# Designing a minibinder against a bacterial adhesin

The target is a bacterial adhesin.

Target sequence: MSNDGWKHVVKEHFSSKNKSQFTITQDELKSLLQSNDIVKTPVTRTLDSADGIRYVREIDVGYNIGIDKFNNFQPTSIMTILTDKYGNLVTTFPGVIK

Starting binder sequence: SEEEEARLLFQDTISIARLIVSQVETASEESVRNFRRNFALLFESLRDDRREATPAERAAIAEAESRLRYYFARFLLRLAERRRRQ

Structure prediction before any mutation:
Amino acid sequence: MSNDGWKHVVKEHFSSKNKSQFTITQDELKSLLQSNDIVKTPVTRTLDSADGIRYVREIDVGYNIGIDKFNNFQPTSIMTILTDKYGNLVTTFPGVIK
Amino acid sequence: SEEEEARLLFQDTISIARLIVSQVETASEESVRNFRRNFALLFESLRDDRREATPAERAAIAEAESRLRYYFARFLLRLAERRRRQ
């Protein structure tokens, strides 16, 4: 798990900012991200641009893990995870963009 | 670097914009309406972040806003193409 990606997630999604926020602990999120579930989860889509490739995964954790700003801060059990081609965490947040 | 660290702060904004643009062709009409609102929320987020930003963060926010405007233009273009085919 990338140190830079993790720092971003903590600063933005474990905060009082007006953004999507995780409601599980940082340790629990680390455990989820370090599990084999990420590797086993099929890539939902690939984003290809000048900023580099991003692999997008959408995982239903099965219990409430945060609130989704893009759905009126409603609770969600789904998280979106973006990694680069080396598997480094780029970002993760509660919810999906639909 | 300090500039690189500042750019990391806005990865969500750009990542979400890219996610939206990637879906425009196949999304439901409800999702398309949500996407318009989501872009408004992304611009709002950058404005919120700017109010207490350091100089490095202000430069990164300006760059992110420029890129967000680019992706919003891409969104509008793809939406227009979709409407033409309907």

Every structure here is a computed model, and every binding outcome is a prediction drawn from those models, not a measurement.

## Around the second and third helices

Suppose R67V is introduced into the starting binder: what happens to its binding? Probably little change at all. R67, in the binder's third helix, forms a salt bridge with target D51, while valine makes no lasting contact. That charge pair seems dispensable, and the starting binder remains the best design so far.

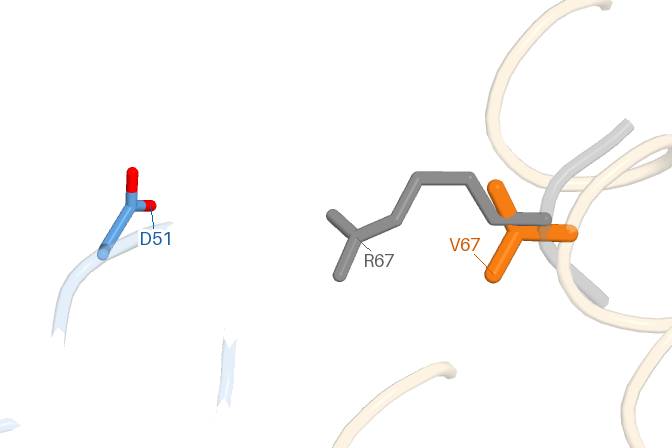
R67V is shown near target D51, with the old side chain in gray, the new one in orange and target residues in blue. Here and below, any dashes link polar atoms that lie close in one sampled model; some don't hold up in repeat predictions, and the text doesn't count them.

Are E44F and D49N together a good idea or a bad idea? A bad idea: predicted binding drops sharply. In the binder's second helix, E44 grazes target K69, and D49 pairs with target K19 while lying near the like-charged target E12. The variant cannot be placed reliably on the target, so its contacts are unknown. Losing acids beside lysines may be the cost, but neither replacement is tested alone, and both are dropped.

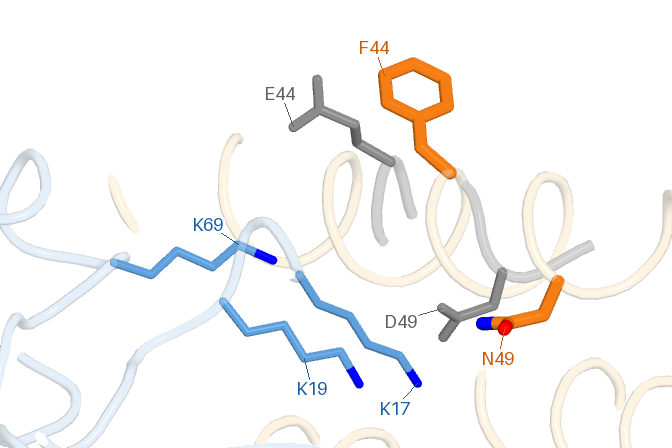
E44F and D49N are shown with target K17, K19 and K69.

Does combining S22R with N38A leave the binder's affinity intact? No, predicted affinity falls steeply. Binder S22, in the first helix, rests against target R45, and binder N38, in the second, against target F70. Again the model finds no dependable arrangement. A long, positive side chain beside R45 could be unwelcome, as could a smaller surface against F70. Neither replacement is kept.

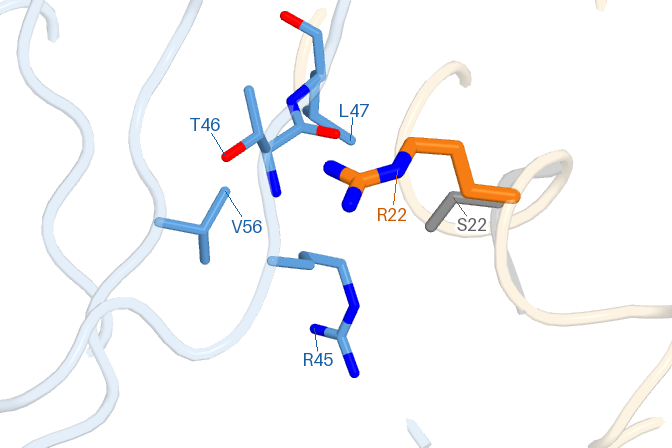
S22R, with the variant overlaid on the earlier design's pose, is shown near target R45, T46, L47 and V56.

What happens if the binder takes on E4R and S45D? Binding likely improves. Binder E4, early in the first helix, has no steady partner, whereas arginine forms a salt bridge with target D4. In the second helix, S45 only brushes target K19 and K69, whereas aspartate pairs with K69. Each new charge meets its opposite, so either or both may help. This becomes the best design so far.

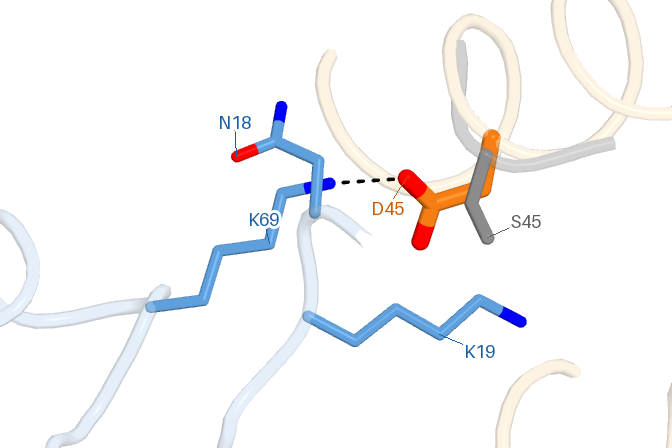
S45D is shown with target N18, K19 and K69.

## Along the first helix

Is L9K good or bad for binding? Neither, really: predicted binding holds steady. Binder L9 leans on target K11. Lysine lies against target E12 instead, but also comes near the positive target K17. Attraction and repulsion may roughly cancel, and leucine stays.

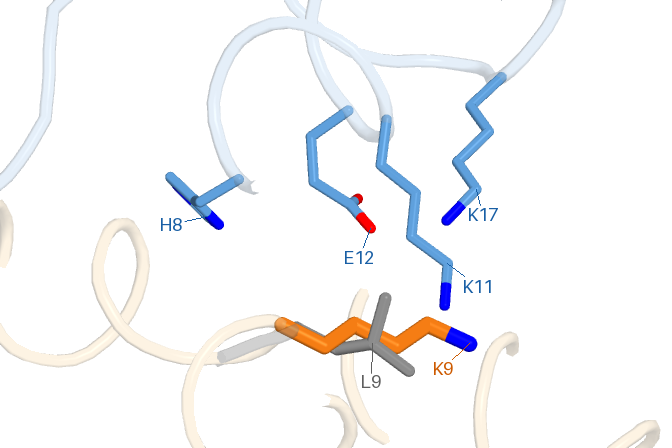
L9K is shown with target H8, K11, E12 and K17.

Is affinity unchanged by R18E together with L19I? No, it is predicted to increase. Binder R18 hydrogen bonds to target S49 and the backbone of L47 and G52, but sits close to the like-charged target R54. Glutamate gives up the backbone bonds and removes that repulsion, while still touching L47 and bonding to S49. Isoleucine at binder position 19 keeps leucine's contacts with target R45, L47 and V56, and adds I97. Better charge matching and a fuller nonpolar fit are both plausible reasons, and the pair is carried forward.

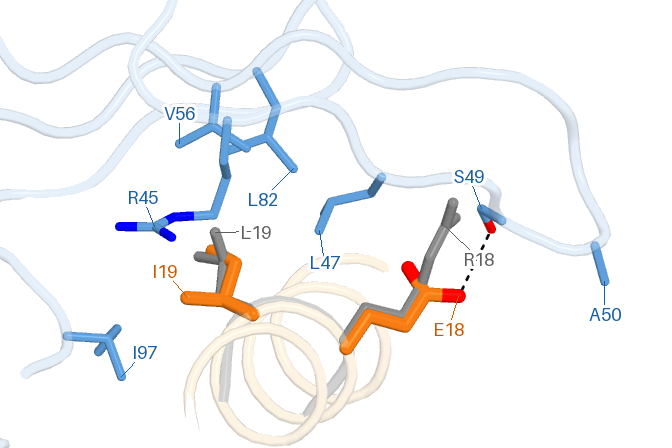
R18E and L19I are shown with target R45, L47, S49, V56 and I97.

Suppose S22T and E57K go in together: how does binding respond? It probably changes very little. Threonine at binder position 22, like serine, only skims target R45 and L47. In the binder's third helix, lysine loses the salt bridge that E57 makes with target K11. This bridge also looks expendable, and the best design so far is unchanged.

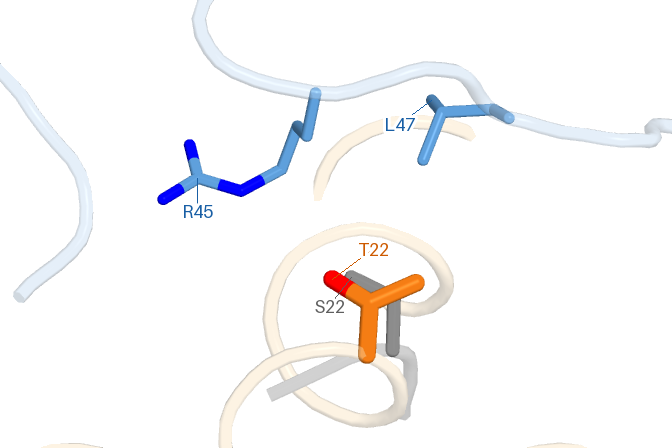
S22T is shown beside target R45 and L47.

Would I16Y with S22W be a good move? No, modelled binding drops heavily. Tyrosine at binder position 16 touches the same target residues as isoleucine (F70, F93 and I97), while tryptophan at 22 finds no steady partner. Nearby, binder I19 loses target V56, and binder Q23 no longer rests against target R45. The larger rings may keep the helix from seating closely, though the trial cannot say which is responsible. Both are discarded.

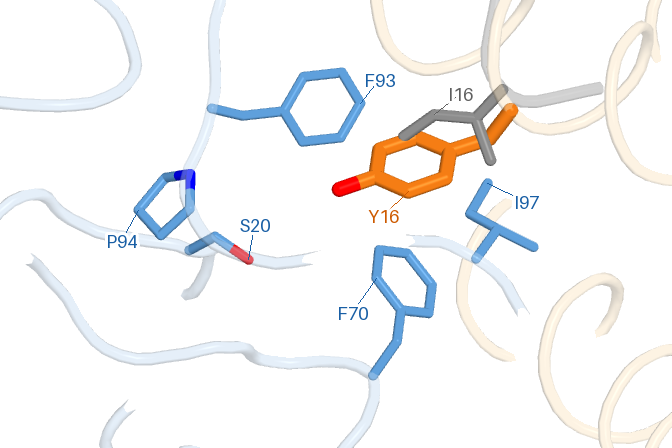
I16Y is shown among target F70, F93, P94 and I97.

Does Q11I leave affinity where it is? No, the expected affinity rises. Binder Q11 makes only glancing contact with target H8, R54 and V90, whereas isoleucine settles against H8, V90 and T91. A branched, nonpolar side chain apparently covers this surface better than a polar amide. The gain belongs to this replacement alone, and it joins the best design so far.

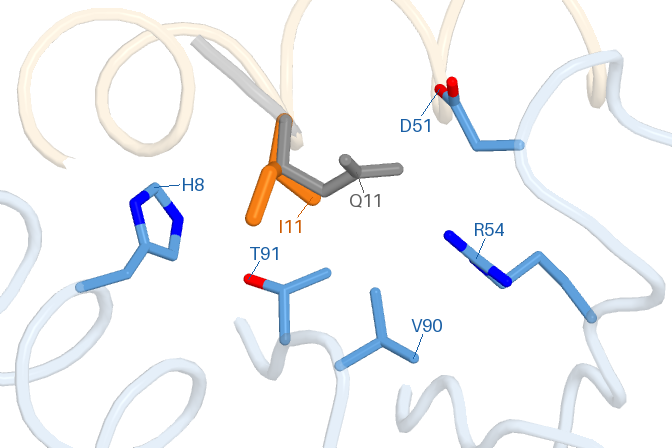
Q11I is shown with target H8, D51, R54, V90 and T91.

If L8M and D12E are introduced, what becomes of binding? It likely strengthens. Binder L8 touches target D4 and makes a backbone hydrogen bond to target H8, contacts that methionine loses. Glutamate at binder position 12 keeps aspartate's hydrogen bonds to target H8, H13 and T91, and also reaches F93 and forms a salt bridge with K19.

The neighbors adjust too. Binder I11 trades target T91 for D51 and R54, and binder S15 gains a hydrogen bond to R54, while binder E5 loses a salt bridge with target K7. Glutamate's longer reach is the likelier source of the gain, though it is not isolated. Both replacements are kept.

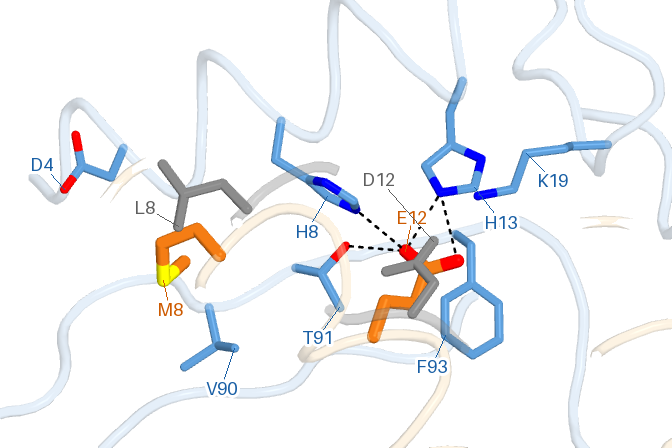
L8M and D12E are shown with target D4, H8, H13, K19, T91 and F93.

Is E12H in the binder a good idea or a bad one? A bad one: predicted binding falls a long way. Histidine still touches target H13 and F93, but loses glutamate's hydrogen bonds and its salt bridge with target K19. Binder I11 and S15 also let go of target R54, and a few new contacts elsewhere do not compensate. This site, lined with histidines and a lysine, appears to need a negative hydrogen bond acceptor. Glutamate stays.

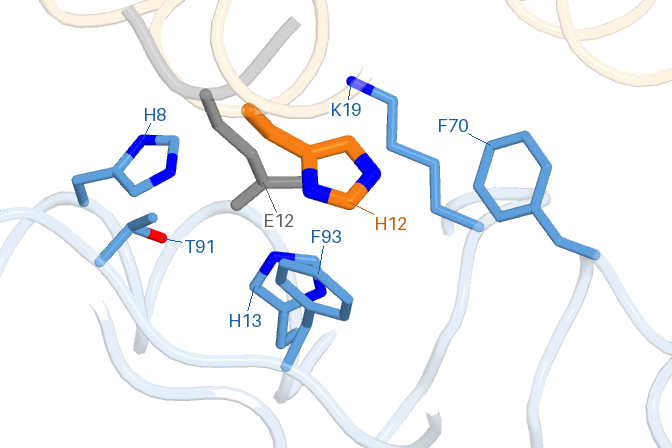
E12H is shown with target H8, H13, K19, T91 and F93.

## Across the two contacting helices

Does the binder keep its affinity with L41Y? Yes, predicted affinity is intact. In the second helix, tyrosine lies against target K69 and F70 just as leucine does. There seems to be room for a ring but no clear reward for it, so leucine is retained.

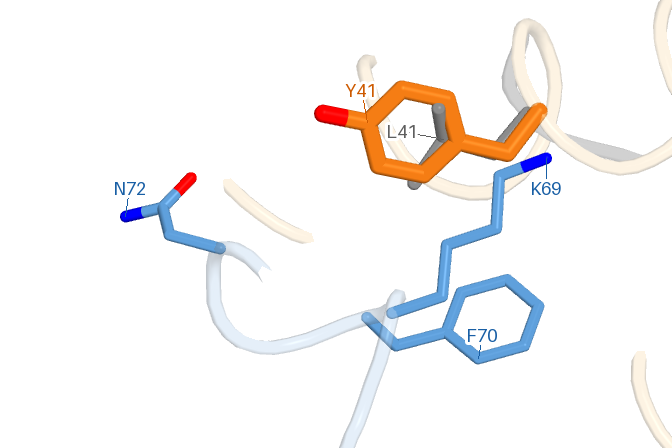
L41Y is shown with target K69, F70 and N72.

Suppose the binder receives I11Q and E12G: what follows for binding? It probably weakens. Glutamine hydrogen bonds to the backbone of target V90 but gives up isoleucine's contacts with D51 and R54. Glycine has no side chain to maintain glutamate's polar network, and binder S15 and E18 lose their links to target R54.

Both replacements may contribute, and neither is kept. The predicted loss is smaller than with E12H, which suggests that a mismatched ring at position 12 may cost more than an empty space.

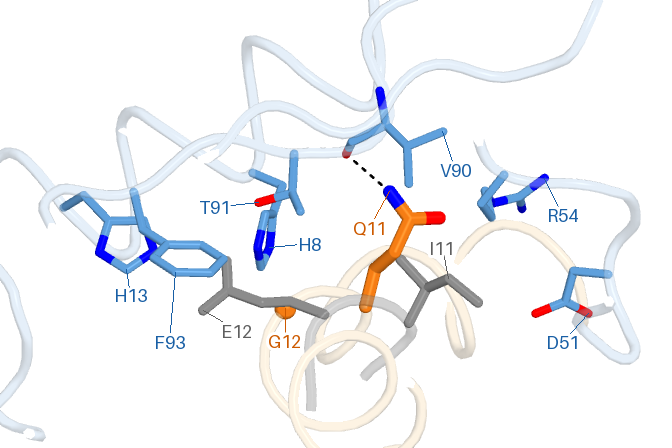
I11Q and E12G are shown with target H8, H13, R54, V90, T91 and F93.

Is E5Y helpful or harmful? Neither: computed binding stays about level. Near the start of the binder's first helix, neither glutamate nor tyrosine holds a steady contact with the target. The ring seems to have nothing to work with, and E5 remains.

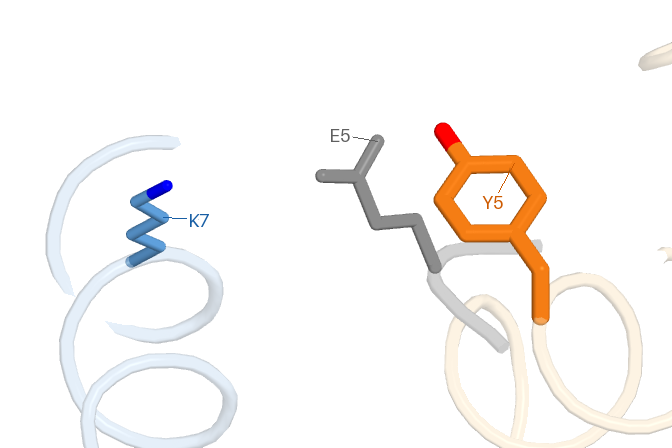
E5Y is shown near target K7.

Do I19T and L41Q together preserve affinity? No, predicted affinity drops. Threonine at binder position 19 still meets target R45 and I97 but loses L47 and V56. Glutamine at binder position 41 keeps the contacts with target K69 and F70. The lost nonpolar contacts point toward position 19, although a polar group beside F70 could also cost something. Both replacements are set aside.

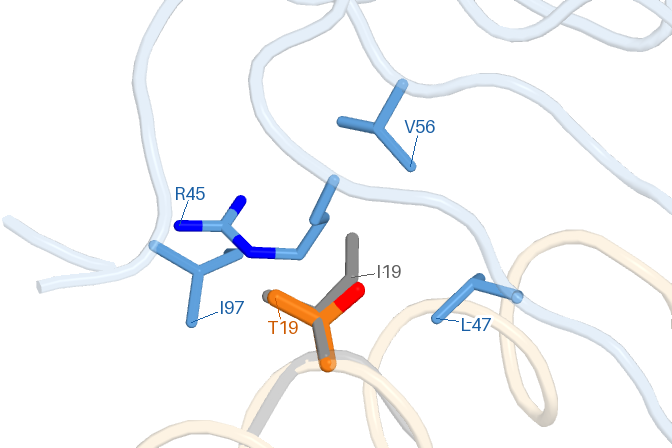
I19T is shown with target R45, L47, V56 and I97.

What happens to binding if F35A is introduced? Probably very little. Binder F35, in the second helix, rests on target K98, and alanine loses that contact, while binder S22 gains a hydrogen bond to target R45. The ring's contact may be minor, or the new bond may offset its loss. F35 is retained.

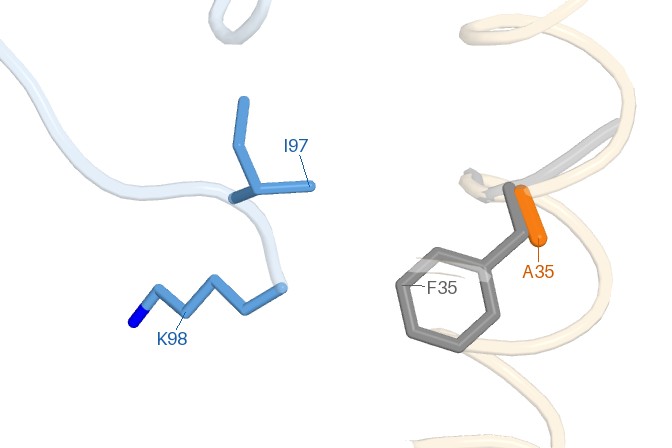
F35A is shown near target I97 and K98.

## The whole interface

The best design overall is the one reached with L8M and D12E, which also carries E4R, Q11I, R18E, L19I and S45D. It is predicted to bind far better than the starting binder, and its interface is modelled with confidence.

Final binder sequence: SEEREARMLFIETISIAEIIVSQVETASEESVRNFRRNFALLFEDLRDDRREATPAERAAIAEAESRLRYYFARFLLRLAERRRRQ

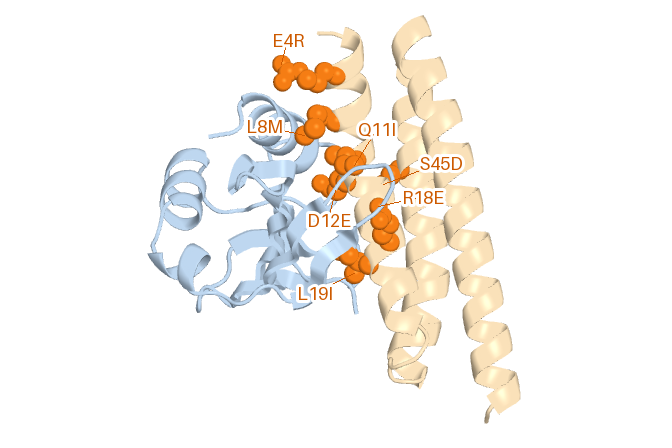
The final complex is shown with the target in pale blue, the binder in pale orange and the side chains that differ from the start as orange spheres.

The predictions favor a first helix that combines an acidic anchor with compact nonpolar side chains. The clearest evidence is for glutamate at binder position 12, reaching target H8, H13, K19 and T91, and for isoleucine at 11, against target V90. The favored design also has isoleucines at 16, 19 and 20, covering target L47, V56, F70, F93 and I97, and glutamate at 18, facing target R54.

In the binder's second helix, the predictions favor acids at 44, 45 and 49, facing target K17, K19 and K69, with leucine or tyrosine at 41 against target F70. The evidence for these acids comes from paired replacements. Binder positions 5, 9, 35, 57 and 67 tolerate the replacements tried, so a visible contact, even a salt bridge, need not add much.

The models argue most directly against histidine at binder position 12. Paired trials also suggest avoiding glycine at 12, polar side chains at 11 and 19, a bulky ring at 16, anything much larger than threonine at 22, and the loss of the second helix's negative charge.